# Mutating a minibinder against a TetR family protein

The target is a bacterial regulatory protein of the TetR family from Actinomycetes, possibly a single domain of it.

Target sequence: MVVQEATLLEVATRTLLAQPSASLGEIAEAAGISRTTLHARFPTREALLAAMAHDAMDVIETVYAGSGLDSDAPVESVLGRVVDGILPLGPRVEFLLRERSLDTQTSVTERYDRLDAPLIGYLERAQSRGELGREIPAWWIAWALLGTVHTAWEAVADGRLAVRDAPRLILAILLNGIRP

The starting binder is a 74-residue minibinder: MEFDAAIERVRERAAASPHPDAKDFLAFLRFFEFRFRRRIEEASPEQAARIDESYRDALSFFESRFFRRVARNP

Here is the predicted structure of the unmutated complex.
């Protein structure tokens, strides 16, 4: 059976979040392919984890590209689109935040450290035009947004928060902390 | 919780940094700790160990990212 790489990486992400110690064999089983097929594509666990990280970053970049970060649209509108796009990517965000072995993979960490540049640039422009206060640096706001989305996704997964209400609540919490 | 020891270690490392961004990172850690406390207050006993581990991993992520930032932008 041939499994598309995007589907395989999605399955791998969910499998490792549920069972962090899962072997390549257990991941292959969850994906419905043989261990030999998986190993031919990803010879090591480190190679699979790197592919999963780049997949997550690809999808996050797609959200950023669709959010109006290259415009001067109002902060609430733009950040609302970012949150709306990122919240369904909860497993991918959780993987990036939790898989600490990625810290030793320079290709991953270099890309991740540049991932937020469009968001930070937008926030800096919003600060320059007076829409956000300047007391809190833009990188701080971007990192706080990521952490708040992670917390909201956990609340949605636990049934404590409706999916449709999460973006509004995330923005309310964050914006109360960063008002001009 | 093991989170408490982890965040204290990270705070101490950040406080020792001479980088001008360290004070803002310390403020970020206070915000991060507040989110952890709120989440753990609402957790069942069964969820608490998972939440503690999840937040320790995320803390390590932000720690590593901050000190890479410092190393690249002294």
């Amino acid at each position: 059976m041939v499994v598309q790489e995007a589907t395989l990486l999605e399955v791998a992400t969910r499998t490792l979040l549920a069972q962090p110690s899962a072997s390549l064999g257990e991941i292959a089983e969850a994906a419905g392919i043989s261990r030999t097929t998986l190993h031919a594509r990803f010879p090591t666990r480190e190679a699979l984890l790197a592919a999963m990280a780049h997949d997550a970053m690809d999808v996050i970049e797609t959200v950023y590209a669709g959010s109006g970060l290259d415009s001067d649209a109002p902060v609430e509108s733009v950040l609302g689109r970012v949150v709306d796009g990122i919240l369904p990517l909860g497993p991918r965000v959780e993987f990036l935040l939790r898989e600490r072995s990625l810290d030793t993979q320079t290709s991953v960490t270099e890309r991740y450290d540049r991932l937020d540049a469009p968001l930070i640039g937008y926030l800096e422009r919003a600060q320059s035009r007076g829409e956000l206060g300047r007391e809190i640096p833009a990188w701080w706001i971007a990192w706080a947004l990521l952490g708040t989305v992670h917390t909201a996704w956990e609340a949605v997964a636990d049934g404590r928060l409706a999916v449709r209400d999460a973006p509004r609540l995330i923005l309310a919490i964050l914006l109360n902390g960063i008002r001009p | 919780m093991e989170f408490d020891a982890a965040i204290e270690r990270v705070r101490e490392r950040a406080a020792a940094s001479p980088h001008p961004d360290a004070k803002d990172f310390l403020a970020f850690l206070r915000f991060f700790e507040f989110r952890f406390r709120r989440r753990i207050e609402e957790a069942s006993p069964e969820q608490a160990a998972r939440i503690d581990e999840s937040y320790r991993d995320a803390l390590s992520f932000f720690e590593s990212r901050f000190f890479r930032r410092v190393a690249r932008n002294p």

The site is mostly helical. Target W139, W140, W143, A144 and L146 offer a nonpolar surface, together with L97 and Y112. The target also presents polar H150 and T151, acidic D103, D113, D116, E154 and D158, and basic R98, R100 and R160. The binder meets the site with helices 2 and 3.

All structures and binding outcomes here are computed, not measured. Below, residues belong to the binder unless marked as the target's, and the starting design is the first running best.

## Candidate 1: D21S/F25V/E42K

What does D21S/F25V/E42K do to the interaction with the target?

Result: It greatly loosens the predicted interaction and is discarded. In the running best, these helix 2 positions all make contact: D21 with target W139, F25 with target W143, and E42 through a salt bridge to target R160. The variant cannot be placed reliably, so its contacts are unknown. Valine offers less packing surface and lysine may repel the arginine, but neither effect is isolated.

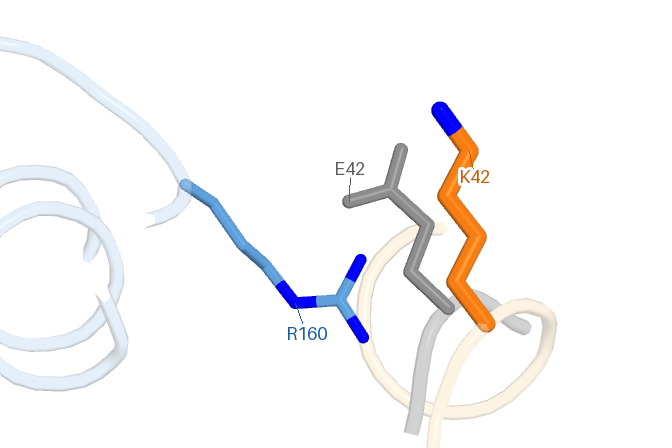
E42K near target R160, overlaid on the earlier pose, with the old side chain gray, the new one orange and the target residue blue. The close-ups each come from a single predicted structure, whose polar contacts are dashed; the text counts only contacts that most of the models share.

## Candidate 2: Q47E/A58V/S60G

Does Q47E/A58V/S60G show enhanced affinity over the running best?

Result: Yes, predicted affinity is enhanced, and all three helix 3 mutations carry forward. E47 gains a salt bridge to target R160, despite lying near target D158. Where A58 only grazes target L97, V58 packs against target L97 and H150. G60 gives up most contact with target R100, and E53 loses its salt bridge to target R98. The new charge pair and fuller packing may outweigh these losses.

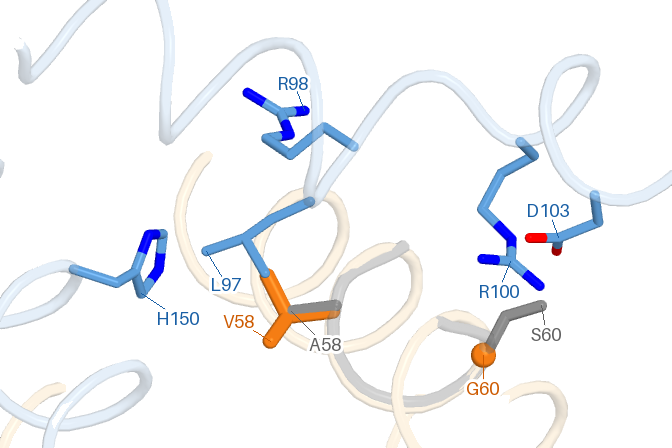
A58V and S60G with target L97, R98, R100, D103 and H150.

## Candidate 3: R69H

How does R69H fare compared with the running best?

Result: It fares about equally in the prediction and is not kept. R69 on helix 3 rests against target W139, whereas histidine finds no lasting contact. D21 also leaves that tryptophan, while R35 gains packing with target I173 and R65 a hydrogen bond to the backbone of target D113. The R69 contact appears dispensable.

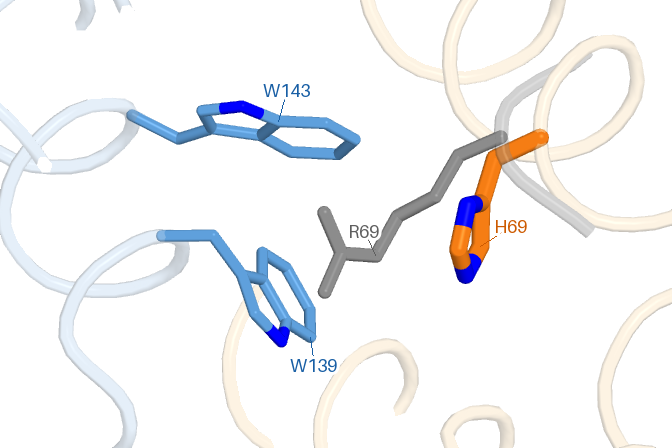
R69H with target W139 and W143.

## Candidate 4: E53Q

What would you expect if E53Q were applied to the binder?

Result: Expect roughly unchanged binding, so E53 stays. Both glutamate and glutamine at this helix 3 position only brush target R98. With the salt bridge already absent, removing the charge probably costs little.

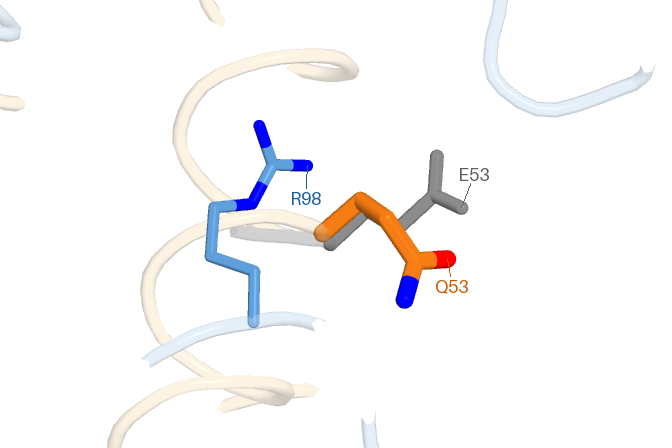
E53Q beside target R98.

## Candidate 5: R65Y/R68Y/R69K

What does R65Y/R68Y/R69K do to the interaction?

Result: It sharply loosens the modelled interaction and is dropped. On helix 3, R65 lies against target Y112 and W143 and pairs with target D113 and D116. R68 meets target T109 and pairs with target D113, while R69 touches target W139. No dependable pose emerges for the variant. Tyrosines cannot supply those salt bridges, a plausible cost beside this acidic patch.

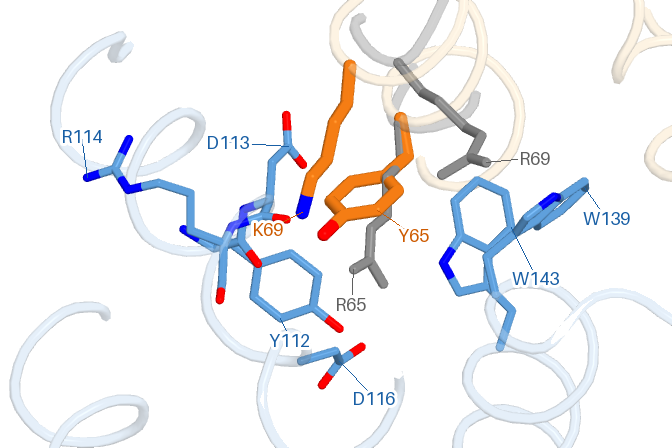
R65Y and R69K overlaid on the earlier pose, with target Y112, D113, D116, W139 and W143.

## Candidate 6: F66I

Does F66I enhance affinity over the running best?

Result: No, predicted affinity is greatly diminished, and F66 stays. This helix 3 ring sits against target W143, and with isoleucine the binder's placement becomes uncertain. Isoleucine is also hydrophobic, so this single mutation suggests that the ring's reach or flat shape matters.

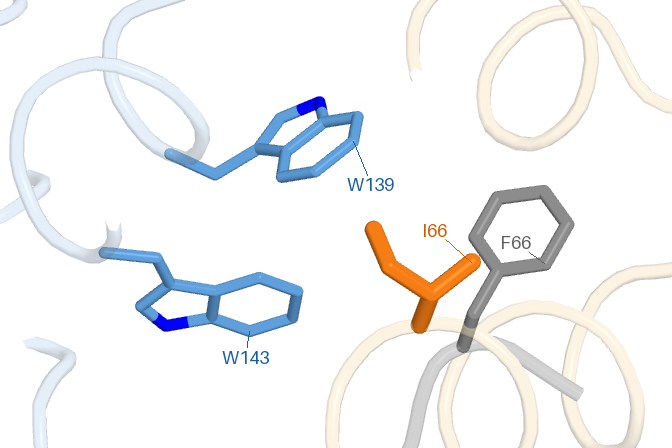
F66I with target W139 and W143.

## Candidate 7: F61Y/R65K/R72Y

How does F61Y/R65K/R72Y fare against the target?

Result: It is predicted to fare far worse and is set aside. Along helix 3, Y61 keeps target L97 and L146 but exchanges target Y112 for G147. K65 still pairs with target D116 and hydrogen-bonds to target Y112, while Y72 moves onto target T109. Positions 65 and 72 both lose salt bridges to target D113. That may explain the decline, though a hydroxyl among leucines could also contribute.

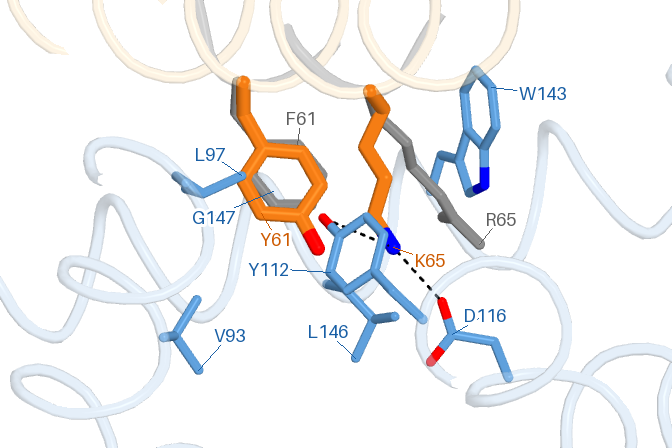
F61Y and R65K with target L97, Y112, D116, W143, L146 and G147, the old binder overlaid on the new pose.

## Candidate 8: F28Y/F34E/F61W

What would you expect from testing F28Y/F34E/F61W against the target?

Result: Expect much weaker binding, so none is kept. On helix 2, Y28 retains packing with target W140, W143 and A144 and adds a hydrogen bond to the backbone of target W143. Position 34 has no lasting contact either way. On helix 3, the larger W61 also reaches target R100, but F62 loses target L146 and S54 its bond to target E154. Crowding is possible, though the contacts do not explain so large a decline.

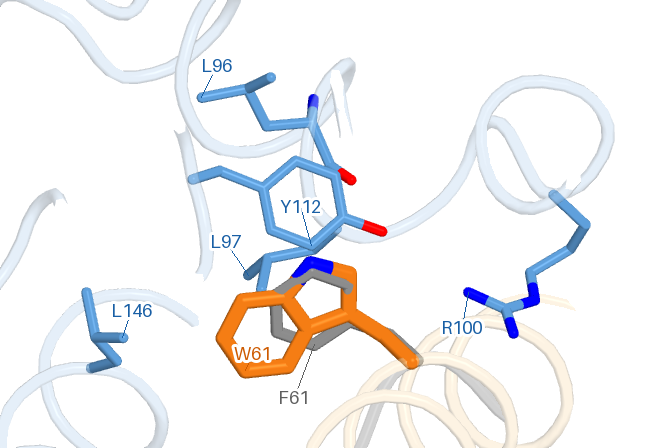
F61W with target L96, L97, R100, Y112 and L146.

## Candidate 9: R35L

What does R35L do to the interaction with the target?

Result: It tightens the predicted interaction and joins the running best. R35 on helix 2 only skims target T151 and I173, whereas leucine settles against target G147. Y55 also gains packing with target T151, although S54 loses a hydrogen bond to target H150. Glycine leaves the target helix exposed, and a compact nonpolar side chain probably covers it better than an arginine with no acidic partner there.

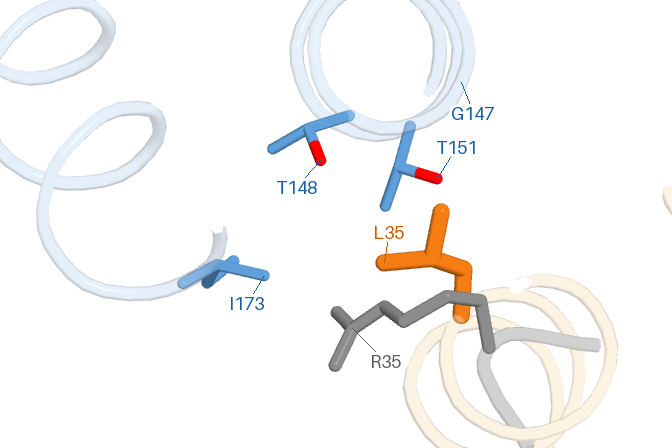
R35L with target G147, T148, T151 and I173.

## Candidate 10: F28I/S54N/S64P

Does F28I/S54N/S64P show enhanced affinity?

Result: No, computed affinity is much diminished, and the set is dropped. I28 touches the same target residues as F28. N54 hydrogen-bonds to target H150 instead of E154, and P64 loses serine's hydrogen bond to target D103. Despite new F32 packing, L35 leaves target G147 and Y55 loses its bond to target T151. Proline may distort helix 3, but its effect is not isolated.

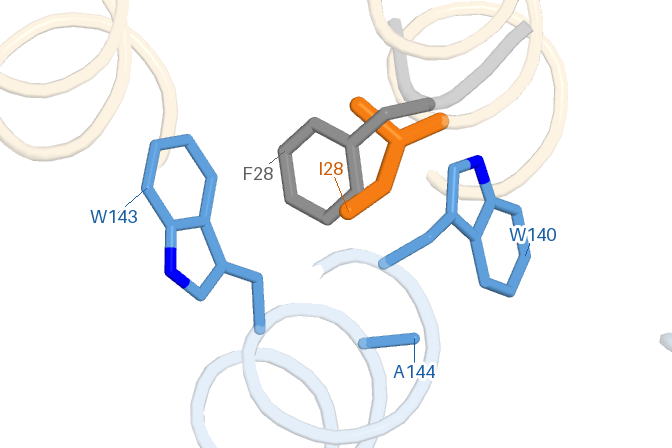
F28I with target W140, W143 and A144.

## Candidate 11: E53L

How does E53L fare compared with the running best?

Result: It fares about equally in the model and is not adopted. Leucine, like glutamate, makes only glancing contact with target R98. Acidic, amide and nonpolar side chains all behave alike here, suggesting that position 53 contributes little.

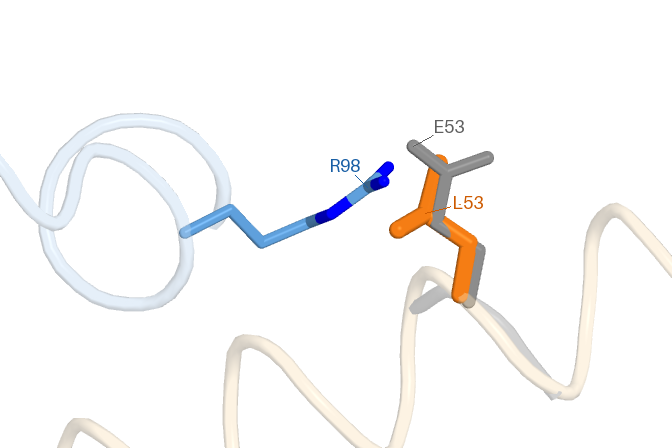
E53L beside target R98.

## Candidate 12: R50N

What would you expect if the binder carried R50N?

Result: Expect about the same binding, so R50 remains. Its salt bridge from helix 3 to target D158 disappears, and asparagine finds no stable partner. Y55 also loses packing with target T151. R39 pairs with the same aspartate, which may make the R50 bridge redundant.

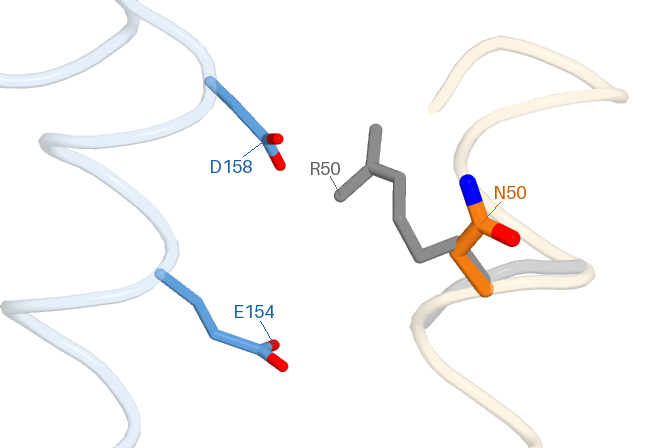
R50N with target E154 and D158.

## Candidate 13: D57Y

What does D57Y do to the interaction?

Result: Nothing notable; the predicted interaction holds, and D57 stays. This helix 3 aspartate has a salt bridge to target R98 and a backbone hydrogen bond with target R100. Tyrosine loses both but lies against the two arginines, and S54 regains its bond to target H150. Ring packing may compensate for the lost charge pair.

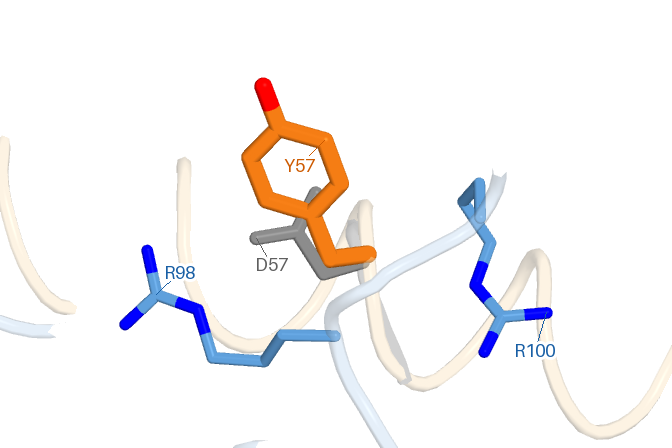
D57Y with target R98 and R100.

## Candidate 14: R50V/D57E/V58E

Does R50V/D57E/V58E enhance affinity over the running best?

Result: No, predicted affinity is diminished, and none carries forward. V50 loses the bridge to target D158, while E57 preserves the aspartate's interactions. E58 keeps valine's packing with target H150, adds a hydrogen bond to it and touches target L97. Since positions 50 and 57 tolerate other single mutations, partly burying a charge at 58 is a plausible, unproven cause.

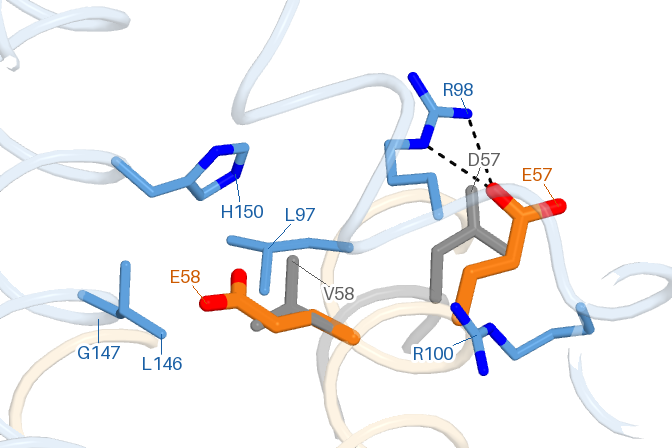
D57E and V58E with target L97, R98, R100 and H150.

## Candidate 15: R39T/S54Q/R69Y

Briefly, how does R39T/S54Q/R69Y fare against the target?

Result: It fares worse in the prediction and is discarded. R39 on helix 2 pairs with target D158 and hydrogen-bonds to the backbone of target E154, but the shorter threonine hardly reaches the surface. Q54 loses serine's bond to target E154, and Y69 leaves target W139. E42 and E47 also lose their bonds to target R160. Thinning this polar network probably accounts for the decline.

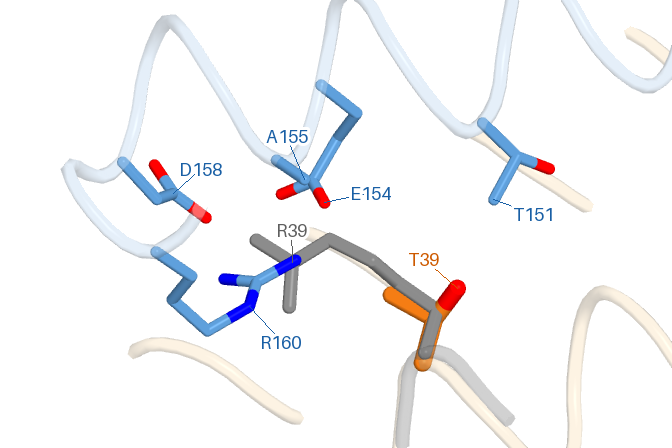
R39T with target T151, E154, D158 and R160.

## Candidate 16: Y55F/F62L/R68H

What would you expect from applying Y55F/F62L/R68H?

Result: Expect far weaker binding, so the running best stands. On helix 3, Y55 hydrogen-bonds to target T151, F62 nestles against target W143 and L146, and R68 pairs with target D103 and D113. The mutations remove a hydroxyl, an aromatic ring and most of a positive charge. Any could matter, and the variant's pose is too uncertain to show new contacts.

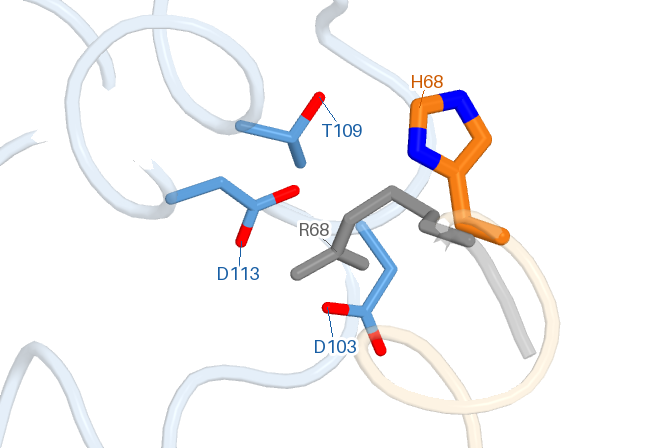
R68H overlaid on the earlier pose, with target D103, T109 and D113.

## Candidate 17: A27G/G60A/R69Y

What does A27G/G60A/R69Y do to the interaction?

Result: Little changes; the modelled interaction holds, and the set is not kept. Position 27 on helix 2 scarcely meets target W140 either way. A60 adds packing with target R100 and V58 gains target L97, while Y69 and D21 lose target W139. These gains and losses may be minor or may cancel.

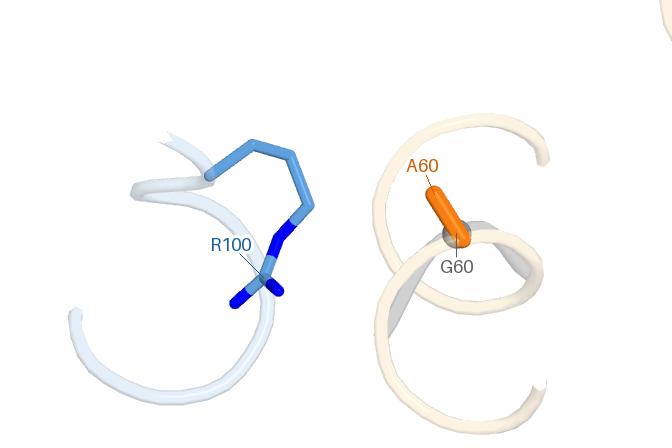
G60A beside target R100.

## The final design: R35L/Q47E/A58V/S60G

Candidate 9, which includes the mutations of candidate 2, is the overall best. It is predicted to bind far better than the start, with a confidently modelled interface.

Final sequence: MEFDAAIERVRERAAASPHPDAKDFLAFLRFFEFLFRRRIEEASPEEAARIDESYRDVLGFFESRFFRRVARNP

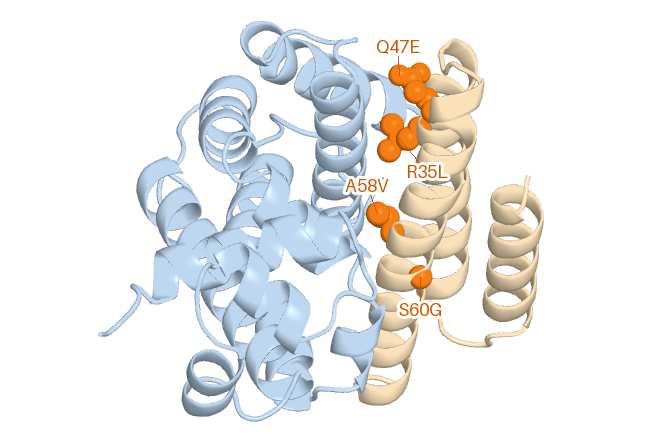
The final complex, with the target pale blue, the binder pale orange and the side chains that differ from the start as orange spheres.

## What this target wants from a binder

The predictions favor an aromatic core: F25, F28, F31, F62 and F66 around target W140 and W143, with F61 against target L97 and Y112. The evidence is clearest for F66, which isoleucine does not replace. Compact nonpolar side chains extend this surface, with L35 over target G147 and V58 against target H150, although only L35 is tested alone.

Around the core, the predictions favor complementary charges and hydrogen bonds. R65, R68 and R72 face the acidic patch around target D113, R39 pairs with target D158, and E42 and E47 face target R160. S54 and Y55 bond to target E154 and T151, respectively. Support for these comes from combined mutations, while positions 50, 53, 57 and 69 tolerate the single substitutions tried.

The models argue against reshaping the core rings or stripping arginines from the acidic patch. More tentatively, they disfavor a positive charge at 42, a negative charge at 58 and proline within helix 3.